# Interface mutations in a minibinder for a Hint domain-containing protein

The target is a Hedgehog/Intein (Hint) domain-containing protein from Pseudomonadota.

Target sequence (possibly one domain of the protein): MPTISGFSSPVGCALIKGGPIGEHAVPGKIKPGDTLLSVEHITDGTPPTRVDRTDEFSIHATKGGVIENTTTDTSGQFLHVLWSSNEA

Starting binder sequence: SNNLVRKFYRPGEVSLRVLLFVLKQEIEMARSNGFKFLIFEDITISPKELKKLVRALRKDAKRSGLYSVTSRPISKDEARIIIRFN

A model of the two together, with the target as the first chain:
Amino acid sequence: MPTISGFSSPVGCALIKGGPIGEHAVPGKIKPGDTLLSVEHITDGTPPTRVDRTDEFSIHATKGGVIENTTTDTSGQFLHVLWSSNEA
Amino acid sequence: SNNLVRKFYRPGEVSLRVLLFVLKQEIEMARSNGFKFLIFEDITISPKELKKLVRALRKDAKRSGLYSVTSRPISKDEARIIIRFN
Repeated sequence: MPTISGFSSPVGCALIKGGPIGEHAVPGKIKPGDTLLSVEHITDGTPPTRVDRTDEFSIHATKGGVIENTTTDTSGQFLHVLWSSNEA
Repeated sequence: SNNLVRKFYRPGEVSLRVLLFVLKQEIEMARSNGFKFLIFEDITISPKELKKLVRALRKDAKRSGLYSVTSRPISKDEARIIIRFN
């Protein structure tokens, strides 16, 4: 049965390539006013590793589709980003 | 208690190993928060990759006994994956 019903979650999810400190483009309609639930810094090693860096990132205050950080260069690695909409 | 639905955005350079690692973390988060379903509506994945991914997830599910996995191709490079928690 390919039919899916009962959608109830506003949580967005993206697995993106990391980058230099600064602004990171996030696909999927993340926007100012949403809540950043988590950002995990993922390495593609043997085995892969993860570090919780949620408190190092924030959703850009005015630009849609952008999160930003000031502390850790994640170039060549990956970010797993979860967010929710806080629309009234 | 509720369904958790993801639109999962994946660039092509993300390896299957990284994807599997992340998906297993999402499954555990959804389980620990009491959701009955975790649904990845649209995931970028080839049919060959999907077979490998689903095989790995089903192996994990069998080992733990905590969930089951259903998958459906949507198009030549997109699939839906449904995780049902016991």

All structures and binding outcomes described here are computed rather than measured.

## The binder's first strand and adjoining loop

Round 1 introduces Pro11Glu, and the bottom line is a large improvement in predicted binding. In the loop after the binder's first strand, Pro11 rests against target Ile16. Glu11 keeps that contact, forms a main-chain hydrogen bond with target Leu15 and also bonds to the backbone of target Lys17. Proline has no amide hydrogen to donate, so replacing it plausibly lets the backbones pair further along the target's strand. Binder Val14 and Leu19 also gain contact with target Ile16 and Leu15, respectively, while binder Ser15 loses its hydrogen bond to target Asp44. This variant becomes the baseline, the best design so far, on which further mutations are made.

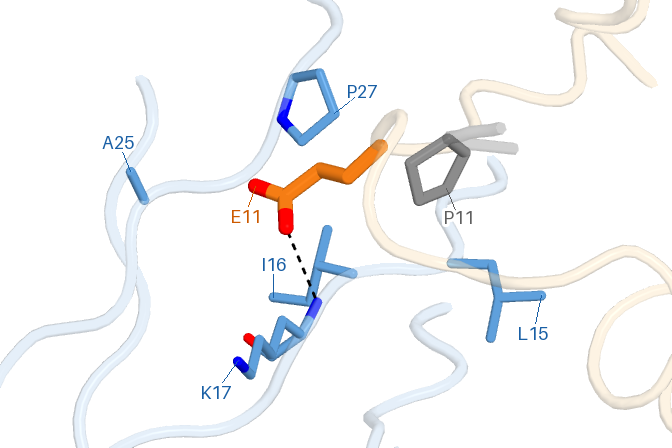
Pro11Glu near target Leu15, Ile16 and Lys17, with the old side chain in gray, the new one in orange and target residues in blue. Throughout, dashed lines are the polar contacts of just the one model drawn; some don't hold up in repeat predictions, and the text doesn't count them.

Round 2 combines Glu11Leu+Leu19Val, and versus the baseline this variant is predicted to be much the weaker binder. Binder Leu11 touches target Leu15 but gives up the hydrogen bonds of Glu11 and its contact with target Ile16. In the binder's first helix, the shorter Val19 hardly reaches target Leu15. Either loss could matter. Leucine has an amide hydrogen too, so merely avoiding proline does not appear to guarantee the backbone pairing.

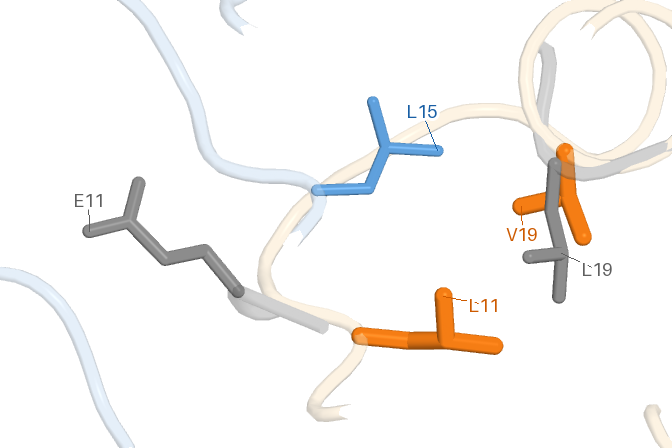
Glu11Leu+Leu19Val beside target Leu15, with the old binder superimposed on the new pose.

Round 3 sets Lys7Phe against the baseline, and the prediction is far worse. Lys7, in the binder's first strand, pairs its backbone with that of target Cys13. Phe7 lies against Cys13 without that hydrogen bond. The bulky ring may disturb the alignment of the strands, a cost that a new contact between binder Val18 and target Leu15 evidently does not repay. Lys7 stays.

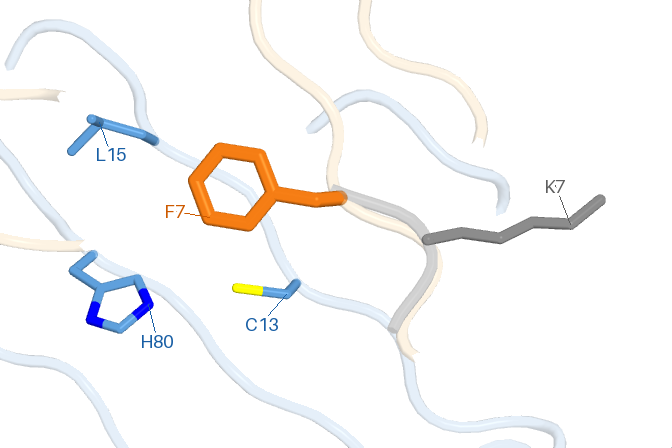
Lys7Phe with target Cys13, Leu15 and His80.

In round 4, Tyr9Val+Phe35Tyr weakens predicted binding. Binder Val9 preserves the strand's backbone bonds to target Cys13 and Leu15 and still meets target Pro27, but it lacks the tyrosine's reach to target Ala14 and Gly28. Binder Arg6 also loses touch with target Cys13. Binder position 35, in a loop, makes no consistent contact with either side chain. Loss of the broad ring at position 9 is the likelier cause, although it is not tested alone. Neither mutation is kept.

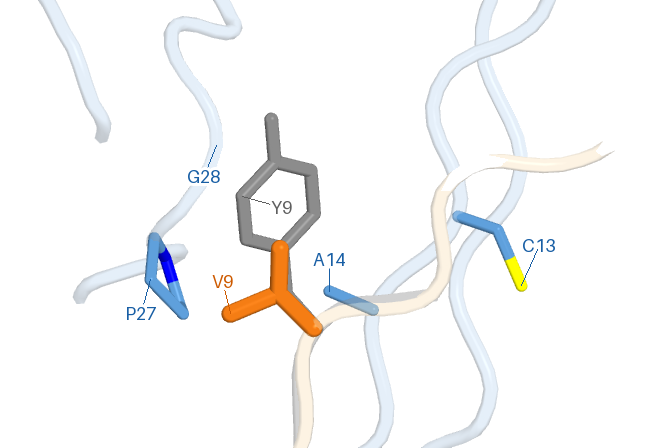
Tyr9Val with target Cys13, Ala14, Pro27 and Gly28.

## Polar contacts of the strand, loop and helix

Round 5 tests Lys7Gln+Arg17Leu, and the upshot is poorer predicted binding. Binder Gln7 retains the backbone bond to target Cys13. In the binder's helix, Arg17 forms a salt bridge with target Asp44, donates a hydrogen bond to the backbone of target Gly45 and leans on target Pro48, whereas Leu17 has no lasting contact. Binder Val18 meanwhile shifts from target Asp44 to Leu15. The missing arginine interactions probably explain the decline, since leucine offers neither charge nor a side-chain donor. The baseline stands.

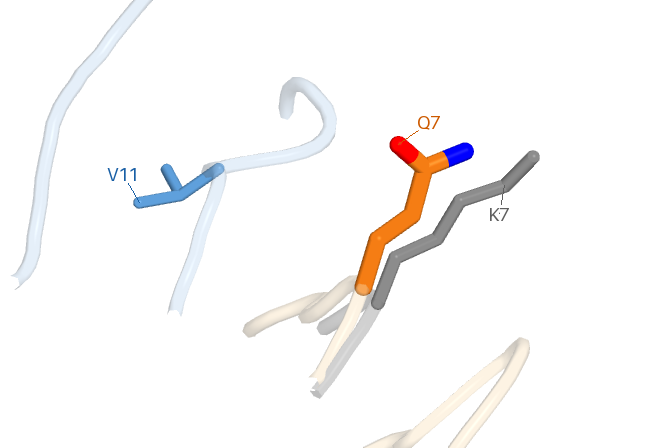
Lys7Gln beside target Val11.

Round 6 makes Glu13Gln+Val22Leu, which is expected to be a far weaker binder than the baseline. The salt bridge from binder loop residue Glu13 to target Lys17 becomes a hydrogen bond with neutral Gln13. In the binder's helix, Leu22 meets the same target residues as Val22: Leu15, Ile42 and His80. Lost charge pairing, crowding by the larger leucine, or both may be responsible. Binder Arg17 gains a hydrogen bond to target Thr46, but the pair is discarded.

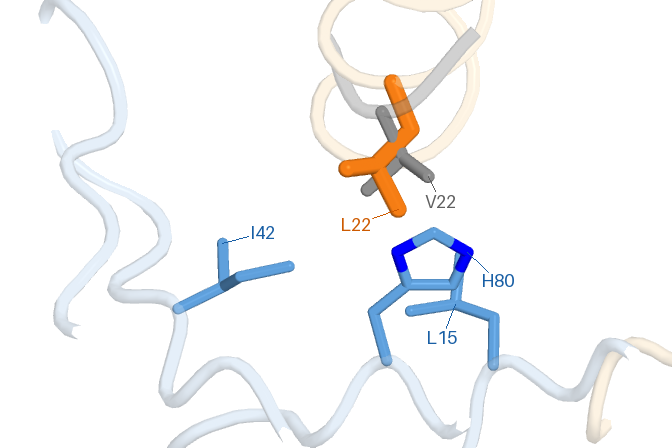
Val22Leu among target Leu15, Ile42 and His80.

Round 7 compares Glu26Gln with the baseline, and the computed result is better. At this position in the binder's helix, both side chains lie against target His80 and hydrogen-bond to it. The mutation removes a negative charge while preserving size, and binder Val18 gains contact with target Leu15. A neutral amide may be easier to bury in this spot, but the unchanged local contacts do not establish a reason. Gln26 is carried forward.

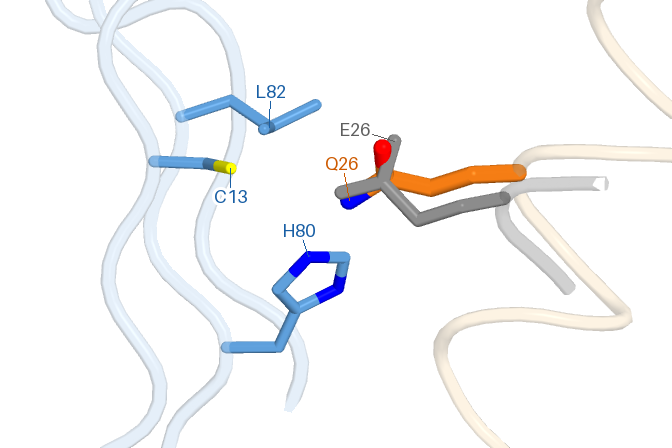
Glu26Gln with target Cys13, His80 and Leu82.

In round 8, Arg17Ser+Gln25Asp is predicted to weaken binding. The short binder Ser17 only grazes target Asp44, forfeiting the salt bridge and the contacts with target Gly45 and Pro48. Further along the helix, binder Asp25 gains a salt bridge with target Arg50 but sits near the like charge of target Glu40. That repulsion and the loss of arginine could each offset the new attraction. The baseline is unchanged.

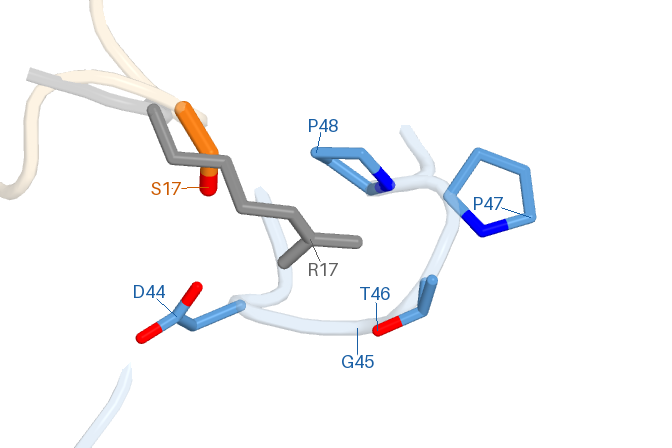
Arg17Ser beside the target loop from Asp44 to Pro48.

Round 9 brings Gln25Asn+Phe35Tyr, and the net result is improved predicted binding. Binder Asn25 lies against target Arg50 as glutamine does, with a shorter side chain that is still neutral. Binder Tyr35, like the phenylalanine it replaces, has no persistent target contact in this model. The contacts do not explain the gain, and neither mutation can be credited alone, particularly as Phe35Tyr also belongs to the unfavorable pair in round 4. Both enter the baseline.

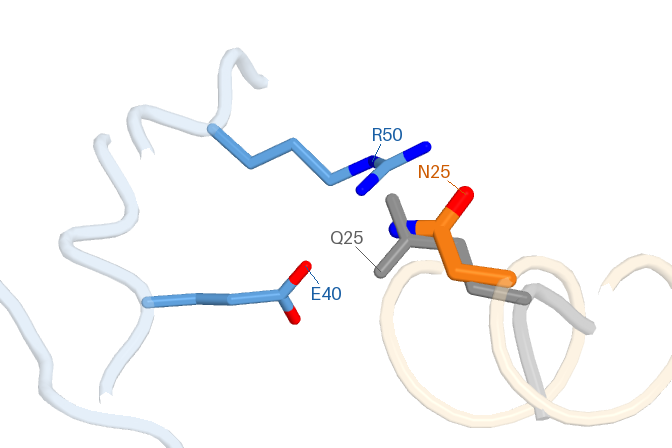
Gln25Asn with target Glu40 and Arg50.

## The surface around target Leu15 and His80

Round 10 introduces Val14Ile, and versus the baseline the variant is predicted to be about an equally good binder. Binder Val14, in the loop before the helix, nestles against target Leu15, Ile16 and Phe78. Isoleucine keeps these neighbors and extends to target Lys17. The site seems to accommodate the extra carbon without benefiting from it, and Val14 is retained.

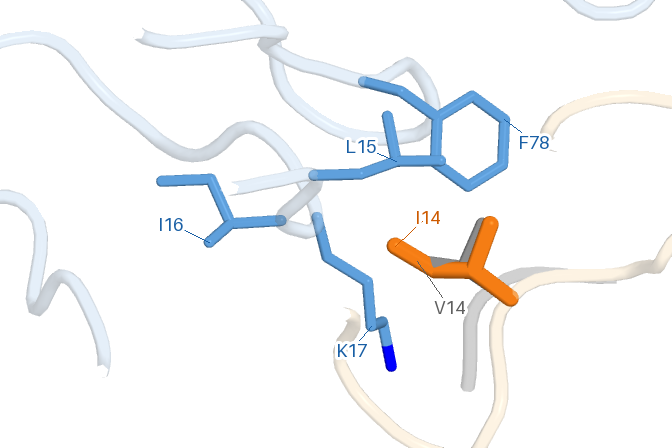
Val14Ile with target Leu15, Ile16, Lys17 and Phe78.

Round 11 weighs Leu19Phe against the baseline, and the prediction comes out worse. Both side chains reach from the binder's helix to target Leu15, so the contacts offer no clear explanation. A rigid aromatic ring may fit less well than leucine, either against the target or within the binder itself. Leu19 remains.

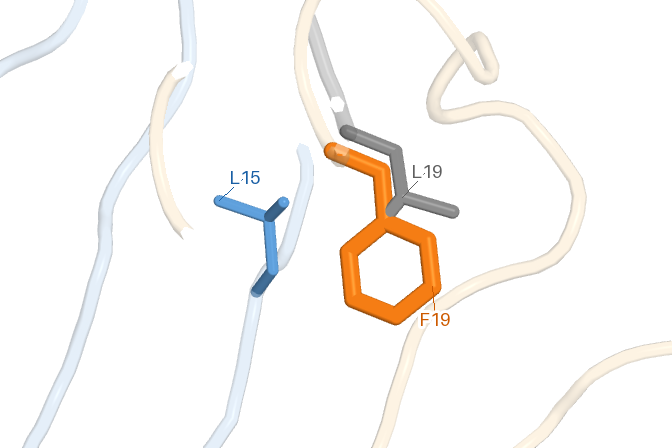
Leu19Phe beside target Leu15.

In round 12, Gln26Leu weakens modelled binding. Binder Leu26 still touches target His80, but its hydrocarbon side chain cannot hydrogen-bond to the histidine. Binder Arg6 also loses contact with target Leu82. The result suggests that nonpolar contact alone is a poor substitute for a polar partner at this histidine. The baseline keeps Gln26.

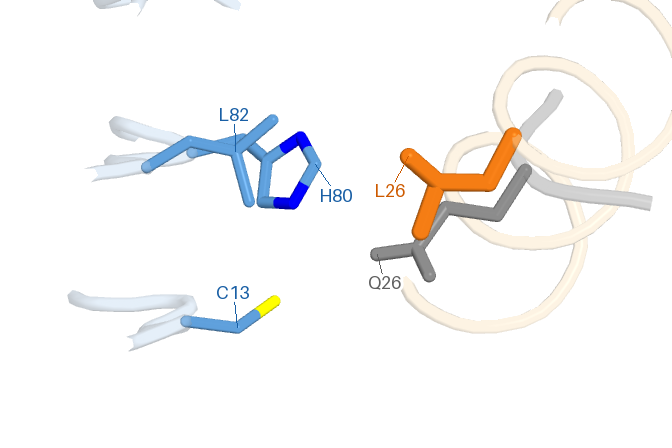
Gln26Leu with target Cys13, His80 and Leu82.

Round 13 tries Gln26Tyr, and the bottom line is that predicted binding is essentially unaffected. Binder Tyr26 both rests against target His80 and hydrogen-bonds to it. The contact between binder Arg6 and target Leu82 disappears here too, without evident cost, which points to the missing hydrogen bond as the problem with Leu26. Tyrosine offers no advantage and is not adopted.

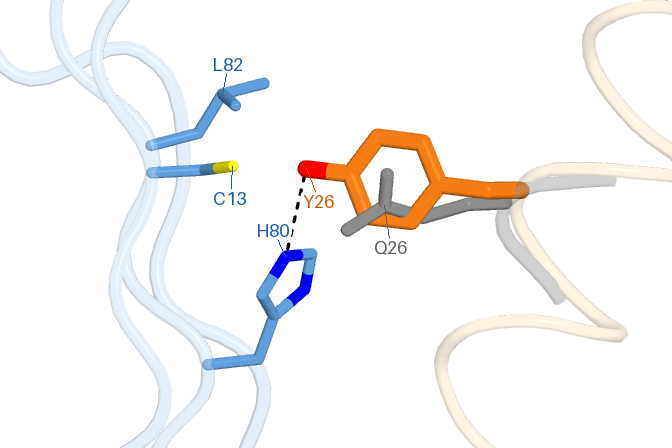
Gln26Tyr with target Cys13, His80 and Leu82.

## The helix face and its neighboring strand and loop

Round 14 pairs Arg6Leu+Val18Ile, and relative to the baseline this variant is predicted to be the stronger binder. On the binder's strand, position 6 exchanges contact with target Leu82 for target Val11. In the helix, binder Ile18 stays against target Asp44 and Phe78 and trades target Leu15 for Ile42 and Pro48. Binder Lys7 now also meets target Pro10, and binder Met29 meets target Met1 and Ile4. Broader nonpolar contact is a plausible explanation, though the share of each mutation is unknown. Both are carried forward.

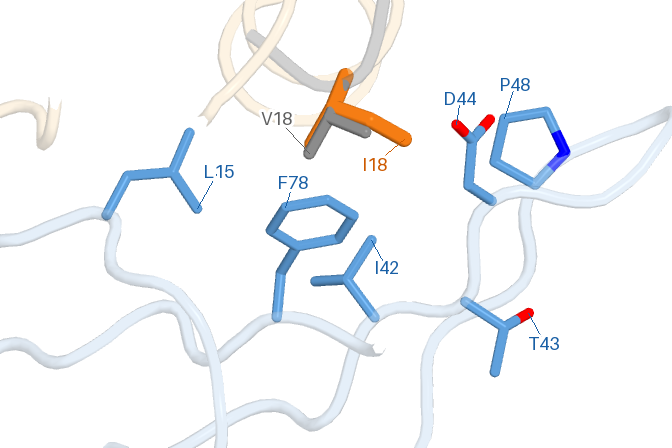
Val18Ile among target Leu15, Ile42, Asp44, Pro48 and Phe78.

Round 15 repeats Val14Ile on the updated baseline, and the computed outcome is roughly equivalent. Binder Ile14 again adds target Lys17 to its neighbors. Elsewhere, binder Phe8 gains target His80, binder Ile18 moves from target Ile42 to Leu15, and binder Met29 loses target Ile4. These changes may simply balance out. Val14 stays, with either β-branched residue tolerated in both backgrounds.

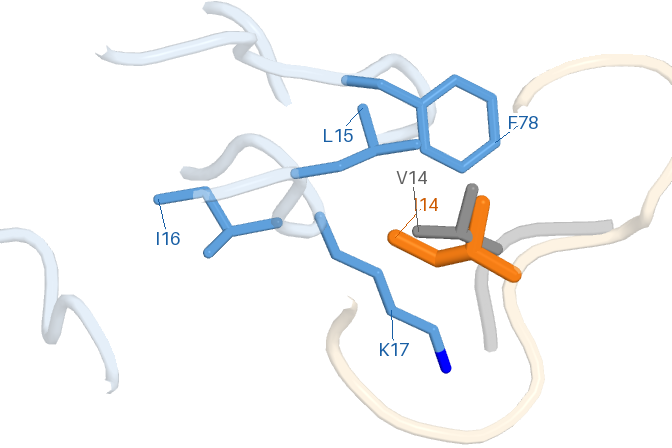
Val14Ile beside target Leu15, Ile16, Lys17 and Phe78.

In round 16, Arg10Ile+Arg17Ala is expected to weaken binding. Binder strand position 10 only brushes target Leu15, whether it holds arginine or isoleucine. Binder Ala17 loses the salt bridge to target Asp44 and the hydrogen bond to target Gly45, and scarcely reaches target Pro48. Although the strand gains some contact, binder Val14 parts from target Ile16 and Phe78, and binder Leu19 from target Leu15. Removal of Arg17 is again the likely cause, but it again comes with another mutation. The pair is not kept.

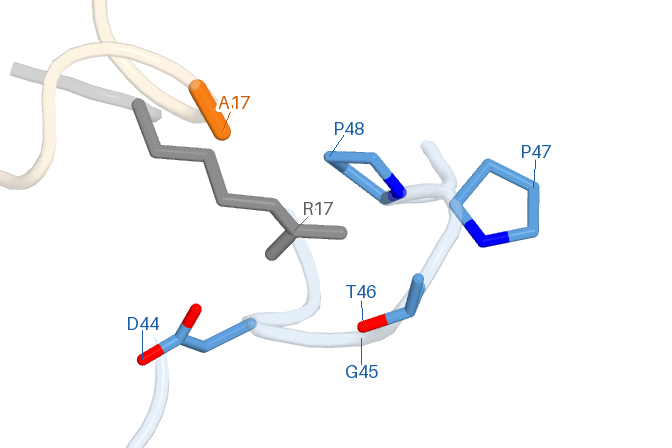
Arg17Ala beside the target loop from Asp44 to Pro48.

Round 17 makes Phe21Tyr, with the result that predicted binding is about unchanged. Either ring projects from the binder's helix across target Ile42, Pro48, Thr49 and Arg50. The added hydroxyl finds no hydrogen-bond partner on the target, and binder Val22 loses contact with target Ile42. The shared aromatic ring presumably does the work, and Phe21 is retained.

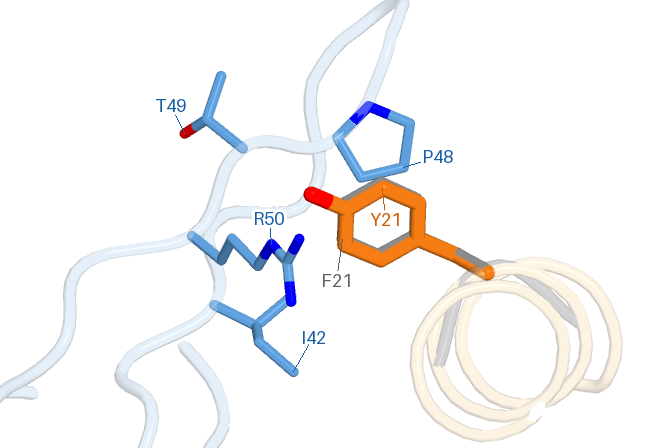
Phe21Tyr with target Ile42, Pro48, Thr49 and Arg50.

Round 18 introduces Gln26Asp, and the variant is predicted to bind about as well as the baseline. Binder Asp26 keeps the hydrogen bond to target His80 while no longer lying against it. Binder Leu6 gains target Cys13, and binder Lys7 loses target Pro10. This supports the idea that the hydrogen bond matters more than bulk at position 26. It also cautions against reading round 7 as a general penalty on negative charge there. Gln26 stays.

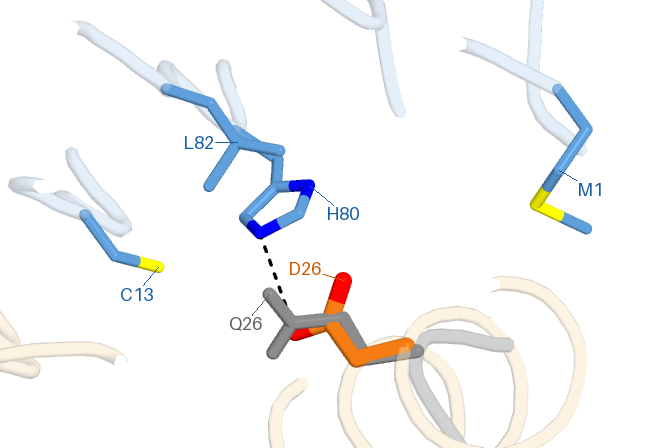
Gln26Asp with target Met1, Cys13, His80 and Leu82.

## The interface as a whole

The best design is the one from round 14, which carries Arg6Leu+Pro11Glu+Val18Ile+Gln25Asn+Glu26Gln+Phe35Tyr. It is predicted to bind far better than the starting design, and its interface is modelled with confidence. In this model, binder Tyr35 hydrogen-bonds to the backbone of target Ile4 and Ser5, an interaction not seen when the mutation is first adopted.

Final binder sequence: SNNLVLKFYREGEVSLRILLFVLKNQIEMARSNGYKFLIFEDITISPKELKKLVRALRKDAKRSGLYSVTSRPISKDEARIIIRFN

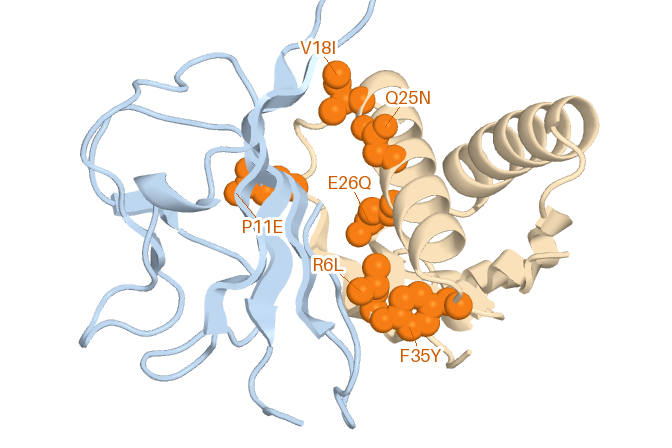
The whole final complex, with the target in pale blue, the binder in pale orange and side chains that differ from the start as orange spheres.

The predictions favor a binder that pairs its backbone with the target's strand, through binder positions 5, 7, 9 and 11 facing target Val11, Cys13 and Leu15. Glutamate in place of proline at binder position 11 extends this pairing and gives the largest predicted gain, while phenylalanine at position 7 disrupts it and is best avoided. Tyrosine at position 9 appears useful for covering target Ala14, Pro27 and Gly28.

Beside the strand, the predictions favor nonpolar side chains of suitable size over target Leu15, Ile42, Pro48 and Phe78. On the binder, these are valine or isoleucine at 14, leucine rather than phenylalanine at 19, and phenylalanine or tyrosine at 21. Binder Leu6, Ile18 and Val22 fit the same nonpolar theme, though their support comes only from paired mutations.

Among polar contacts, the predictions favor a hydrogen-bonding partner for target His80 at binder position 26. Glutamine, tyrosine and aspartate perform similarly there, whereas leucine falls short, as does glutamate despite making the bond. Evidence from paired mutations also supports keeping binder Arg17 opposite target Asp44, binder Glu13 within reach of target Lys17, and a neutral amide at binder position 25, where target Arg50 and Glu40 present opposite charges side by side.